The target is an Asp23/Gls24 family envelope stress response protein from Candidatus Bipolaricaulota.

Target sequence: MARDEELIGESPEEGQISISRDVIATIAGLAAVDVAGVAPPRGGTMPRGEAVRRLVEVELSEGRVRLALKVGVLYGHAVQEVAQALQTRVKAEVEKMTALPVDEVNVEVVRVVFPEEGRRKGRSS

Starting minibinder: SKAELEEVYDFVELEMNKGIARYEALMEKAKGSKKKRARYKQQKEAFVAIYQQMMKHLQEMIDAAN

A model of the two together, with the target as the first chain:
């Protein structure tokens, strides 16, 4: 029963439905920035709006999604707990919004962010 | 925030319109084959349905942000 037009990817001429990786990344990023303890992966403020997609790399193959996130974690939060919350929340939101199965959410914690290093108070999404 | 969600909604809509244009161009190139045009039309309709569902979810989030 599998046919070329039932495959999801980037190539409509091969029967694949074209779905934007940037849209998937944006949805994943929206979910990620809402997780308690998540911080920007670099100095500065957390990406906002559609820019949240910069946190996410998307691999889309045969209608299945694999995601890689790069984030920081706020000091005082357990890295393992934040990573697990990210995996659960991002998978659920992407699957809900796109109807595409998510096989993997890989979380790379690139820094731990200490409070009061700058003007960041009162910011959360 | 509501404004950030609205920005994402607009971005998703823009991407949908780009995809529609691509499918319509493919259908124009395939006007010598009813089978190919029907297949591209079916793919376009499935593509639009996926994007419209995403936009519906985003709208619900926007409405809840008040």

All structures and outcomes here are computed predictions, not laboratory measurements.

Should L26M+Q43Y be avoided in the starting binder, our template?

Result: Yes, predicted binding drops sharply. In the template, Leu26 only grazes target Pro12, and Gln43 brushes target Gly15 and Gln16. The mutant cannot be placed reliably on the target, so no contacts explain the loss, and neither mutation can be blamed alone.

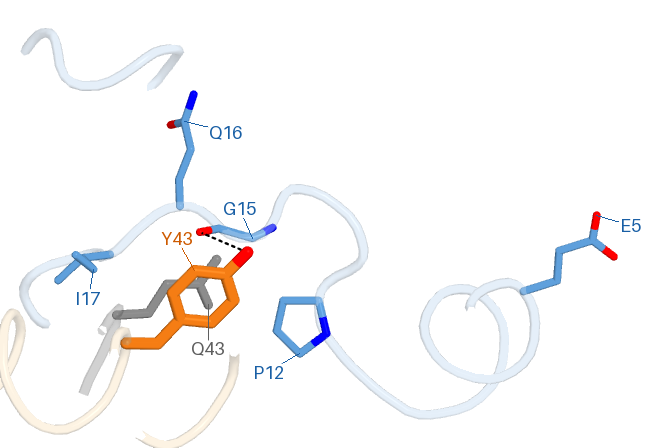
Q43Y near target Pro12, Gly15 and Gln16, with the old side chain gray, the new one orange and target residues blue. These views use one predicted model apiece and draw its polar contacts as dashes; some don't hold up in repeat predictions, and the text doesn't count them.

Judge the L26F mutant: does binding to the target drop?

Result: No, it is predicted to hold steady. Binder Phe26 rests against target Ser11, and binder Tyr40 gains contact with target Pro12. These peripheral contacts seem to add little, and the template stays.

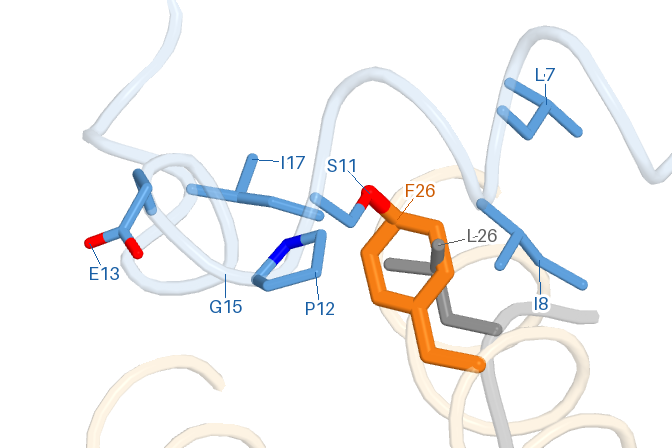
L26F near target Ser11 and Pro12.

Give a verdict on L58W: tighter, looser, or the same binding?

Result: Looser, by prediction. Binder Leu58 sits against target Met97. Tryptophan keeps that contact and reaches target Leu30, but binder Val12 loses target Val23. The bulky ring may disturb the fit elsewhere, and leucine stays.

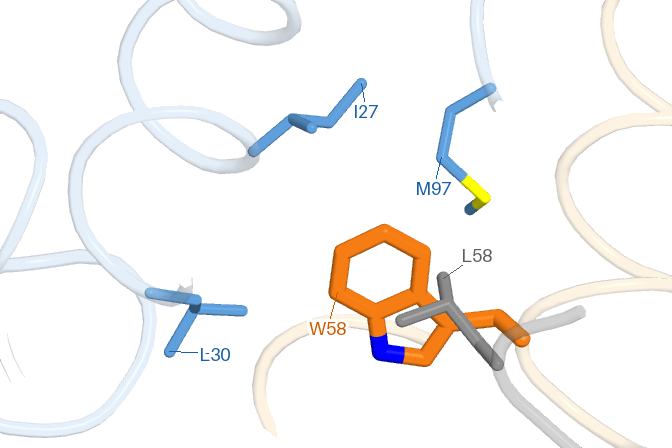
L58W near target Ile27, Leu30 and Met97.

Should L58P be avoided?

Result: Yes, modelled binding falls steeply, and no dependable pose emerges. Proline lacks the backbone NH that a helix needs, so it probably distorts the binder's second helix where Leu58 meets target Met97.

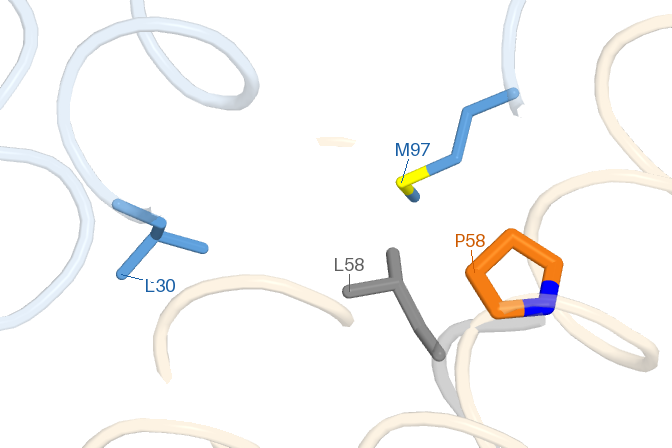
L58P near target Leu30 and Met97.

Judge L26R+Q43L: does binding drop?

Result: No, computed binding is about level. Binder Arg26 hydrogen-bonds to the backbone of target Glu14, while binder Leu43 only skims target Gly15 and Ile17. Binder Tyr23 and Ala46 also gain contacts, with target Gln16 and Ile17 respectively. The additions bring no clear benefit, and neither mutation is kept.

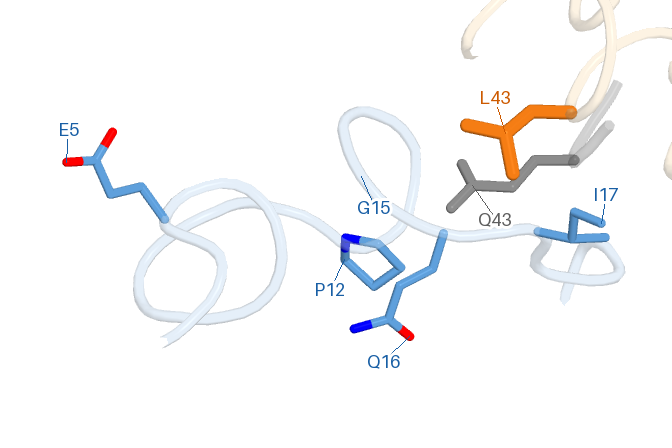
Q43L near target Gly15, Gln16 and Ile17.

What is your verdict on E4D: tighter, looser, or the same?

Result: Tighter, by prediction, and this mutant becomes the template. Near the start of the binder's first helix, both glutamate and aspartate lie against target Arg48 and Gly49 and form a salt bridge with that arginine. The unchanged contacts do not explain the gain, though the shorter side chain may give up less flexibility to hold the bridge.

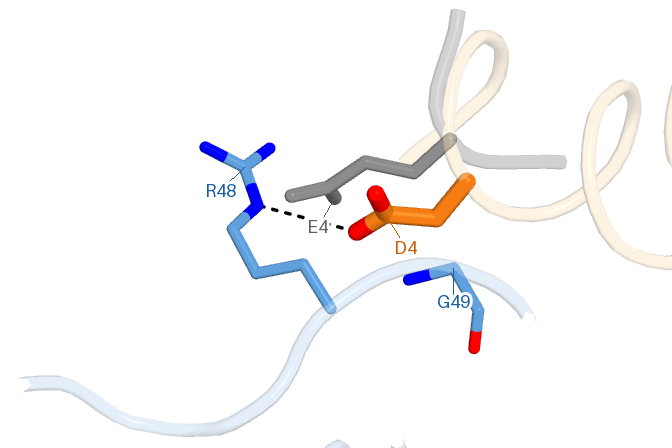
E4D near target Arg48 and Gly49.

Should H57R be avoided?

Result: Not necessarily; it is predicted to be neutral. Like histidine, binder Arg57 leans on target Lys96 and Met97, but it puts a positive charge close to the lysine. New contacts from the second helix to target Ile17 and Ser18 may offset the repulsion. The template keeps His57.

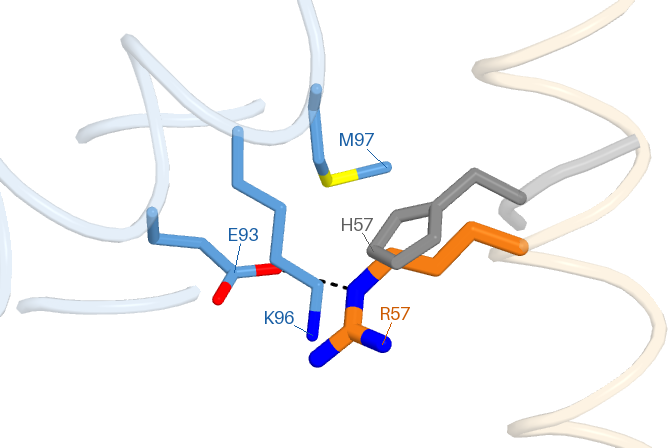
H57R near target Glu93, Lys96 and Met97.

Judge the E15Q mutant: does binding drop?

Result: No, modelled binding holds steady. Binder residue 15, in the first helix, touches target Val23 as either acid or amide. Its charge appears to matter little in this template, which remains unchanged.

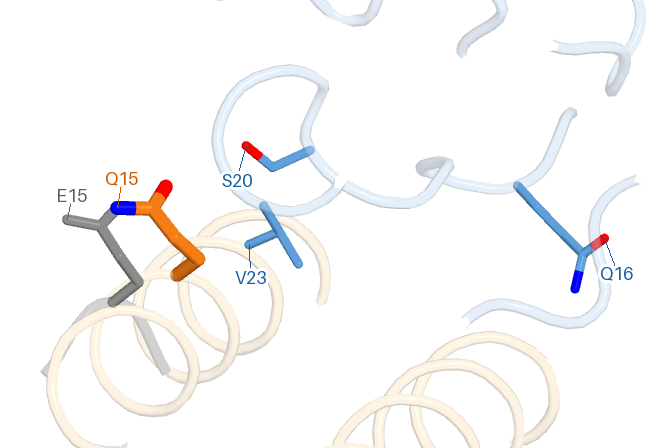
E15Q near target Gln16, Ser20 and Val23.

Give a verdict on Y23R+Y51D: tighter, looser, or the same?

Result: Far looser, by prediction. Binder Tyr51 nestles against target Ile19 and Val23 and hydrogen-bonds to the backbone of target Ser20, whereas aspartate hardly reaches Ile19. Binder residue 23 trades a faint contact with target Ile17 for packing against Leu7. The binder also shifts, and its Val8 leaves target Leu30. Losing Tyr51 is a likely cause, though the pair does not isolate it.

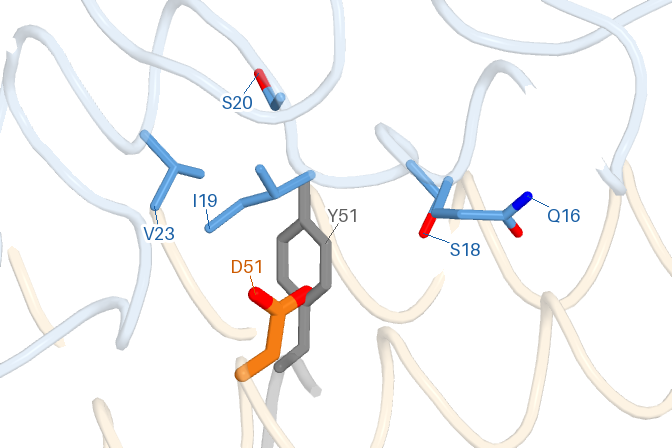
Y51D near target Ile19, Ser20 and Val23.

Should D4E+F11K be avoided?

Result: Yes, expected binding drops heavily. Binder Glu4 keeps the salt bridge to target Arg48 but undoes an earlier gain. Binder Phe11 spreads across target Asp22, Val23, Thr26, Glu50 and Arg53, and lysine retains only Glu50. A complementary charge may be a poor substitute for the broad ring, although both mutations could contribute.

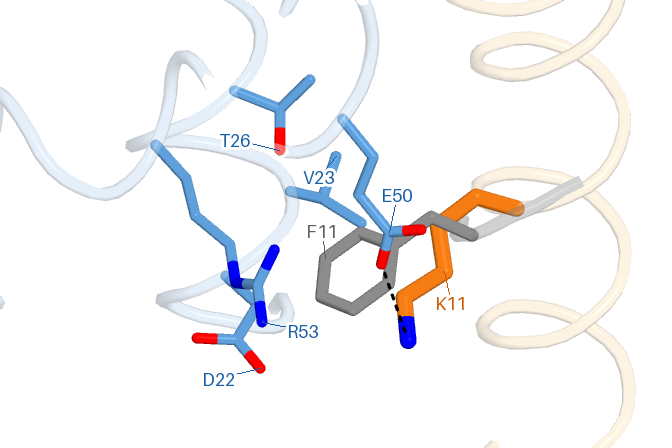
F11K near target Asp22, Val23, Thr26, Glu50 and Arg53.

Judge Q53N: does binding to the target drop?

Result: No, predicted binding climbs. Binder Gln53, in the second helix, has no lasting target contact, while the shorter asparagine hydrogen-bonds to the backbone of target Met97. Binder His57 gains a hydrogen bond to the backbone of target Lys96, and binder Ala46 and Met54 meet target Ile17 and Thr98, suggesting a better-seated helix. Asn53 joins Asp4 in the template.

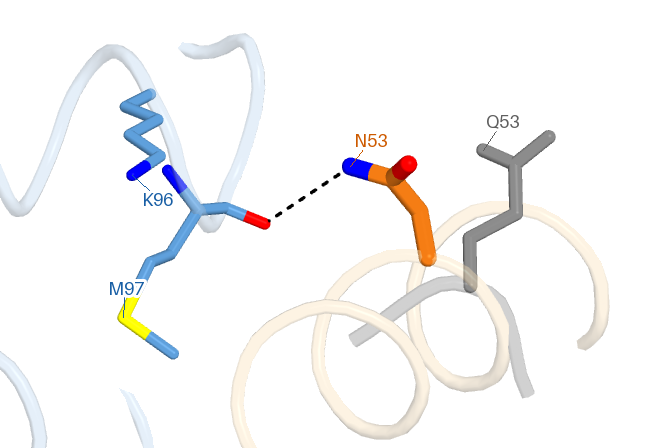
Q53N near target Lys96 and Met97.

Your verdict on D4L: tighter, looser, or the same?

Result: Much looser in the prediction. Leucine cannot form the salt bridge with target Arg48. The binder moves, putting its Leu4 against target Leu30, Glu93 and Met97 and taking its Val8 off target Thr26 and Leu30. The acid probably helps hold the first helix in register.

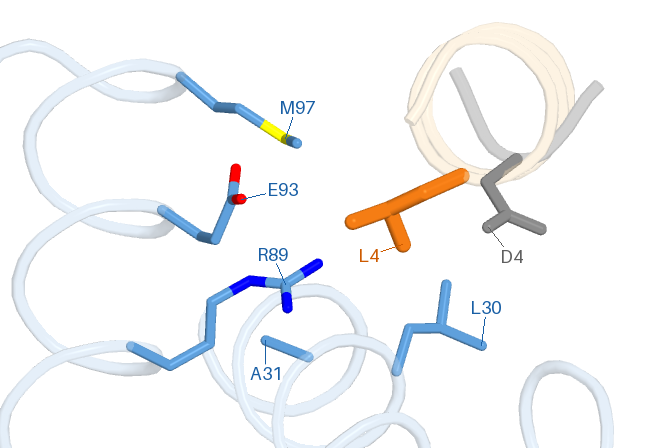
D4L near target Leu30, Glu93 and Met97, with the old binder overlaid on the new pose.

Should E15Q be avoided now that the template carries Asn53?

Result: Yes, computed binding drops this time. Binder Gln15 still touches target Val23, but binder Asn53 and His57 lose their hydrogen bonds to the target backbone, and binder Phe47 leaves target Ile17. The local contact does not explain these distant changes. A mutation that is neutral in one template can be costly in another.

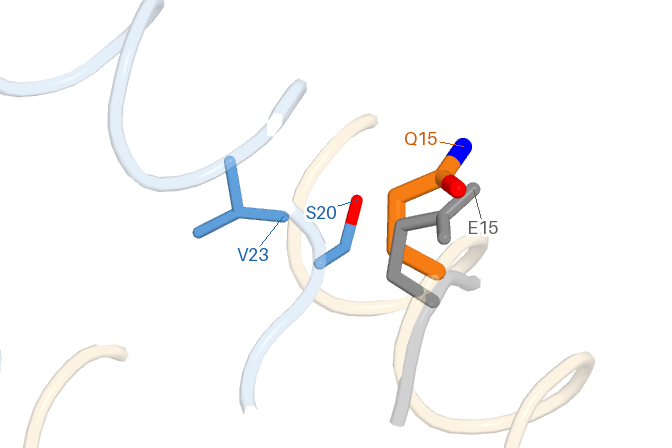
E15Q near target Ser20 and Val23.

Judge the Y51L mutant: does binding drop?

Result: Yes, it is predicted to drop a great deal. Binder Leu51 scarcely meets target Ile19 and has no hydroxyl to offer the backbone of target Ser20. Binder Phe47 also loses target Ile17. Hydrophobicity alone seems insufficient here; tyrosine's reach and hydrogen bond probably both count.

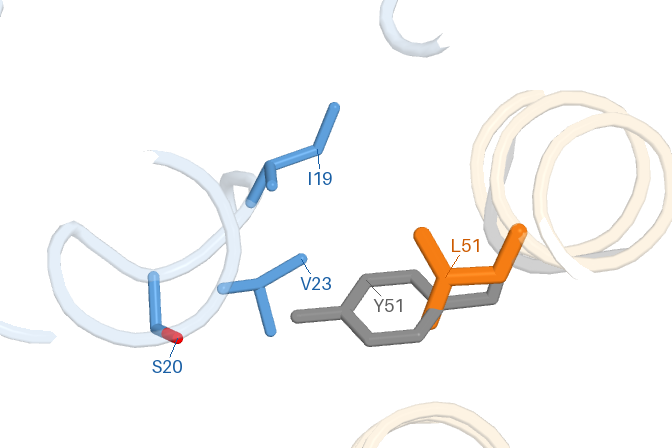
Y51L near target Ile19, Ser20 and Val23.

Give a verdict on F47S+M54I: tighter, looser, or the same?

Result: Tighter, as modelled, and both mutations enter the template. Binder Ser47 replaces ring packing against target Ile17 and Ser18 with a hydrogen bond to the Ser18 backbone. Binder Ile54 keeps target Ile27, Met97 and Thr98 but gives up Val23, which binder Val12 now contacts. A small polar group may suit the target loop, and a branched side chain the hydrophobic patch, but their contributions cannot be separated.

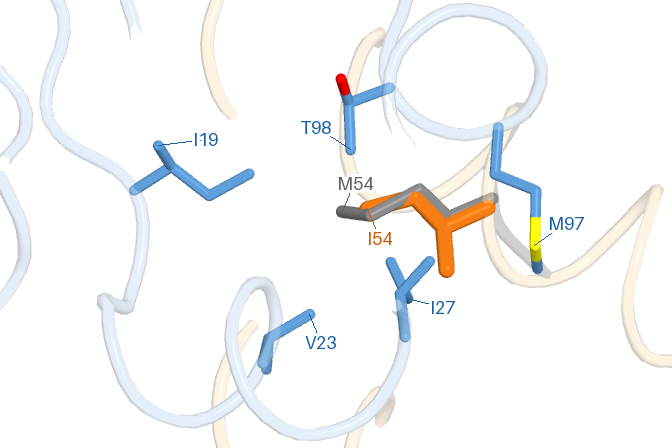
M54I near target Val23, Ile27, Met97 and Thr98.

Should V12Y+S47Y be avoided?

Result: Yes, predicted binding falls sharply, with no trustworthy pose. Large rings replace binder Val12, which sits against target Val23, and binder Ser47, which bonds to target Ser18. Crowding is plausible at either site, but there are no reliable contacts to confirm it, and the template stands.

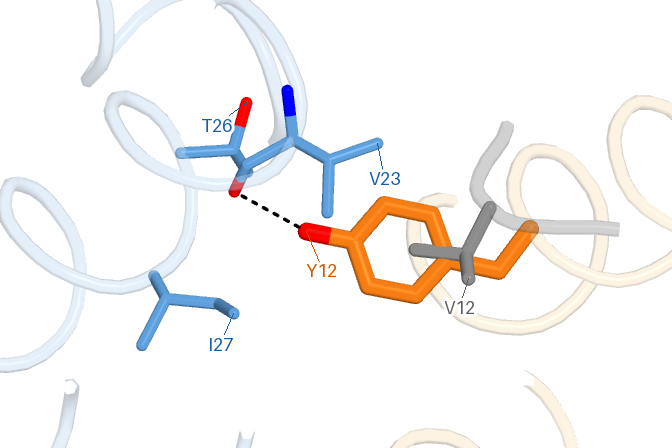
V12Y near target Val23, Thr26 and Ile27.

The best design overall carries E4D+F47S+Q53N+M54I. Its predicted binding is far better than the starting binder's, and its interface is modelled with confidence.

Final sequence: SKADLEEVYDFVELEMNKGIARYEALMEKAKGSKKKRARYKQQKEASVAIYQNIMKHLQEMIDAAN

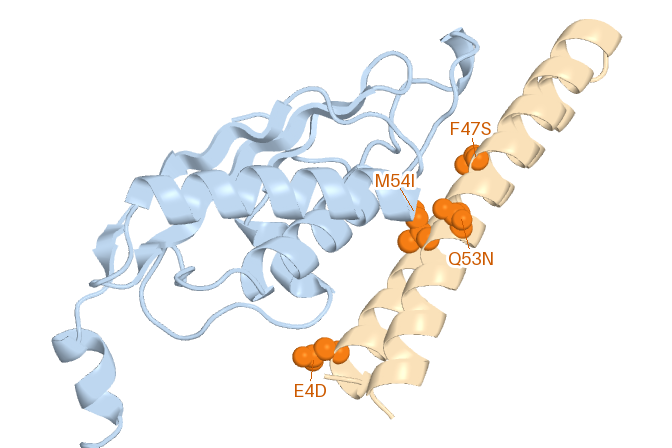
The final complex, with the target pale blue, the binder pale orange and the side chains changed by E4D+F47S+Q53N+M54I as orange spheres.

What does this target want from a binder? On the binder's first helix, the predictions favor an acid at position 4, preferably aspartate, facing target Arg48. The best design also keeps compact Val8 and Val12 against the target helix bearing Val23, Thr26 and Leu30, the broad Phe11 ring between target Val23 and Glu50, and Glu15 hydrogen-bonded to target Ser20.

On the second helix, they favor side chains that hydrogen-bond to the target backbone: binder Tyr51 to Ser20, Asn53 to Met97, and His57 to Lys96. Binder Ser47 adds another such bond, though it is supported only together with Ile54. That isoleucine and binder Leu58 supply medium-sized hydrophobic groups around target Met97.

The predictions argue against leucine at binder position 4 or 51, tryptophan or proline at 58, and glutamine at 15 once Asn53 is present. The pairs L26M+Q43Y, Y23R+Y51D, D4E+F11K and V12Y+S47Y also fare badly, while extra contacts around target Ser11 to Glu14 bring no clear predicted gain.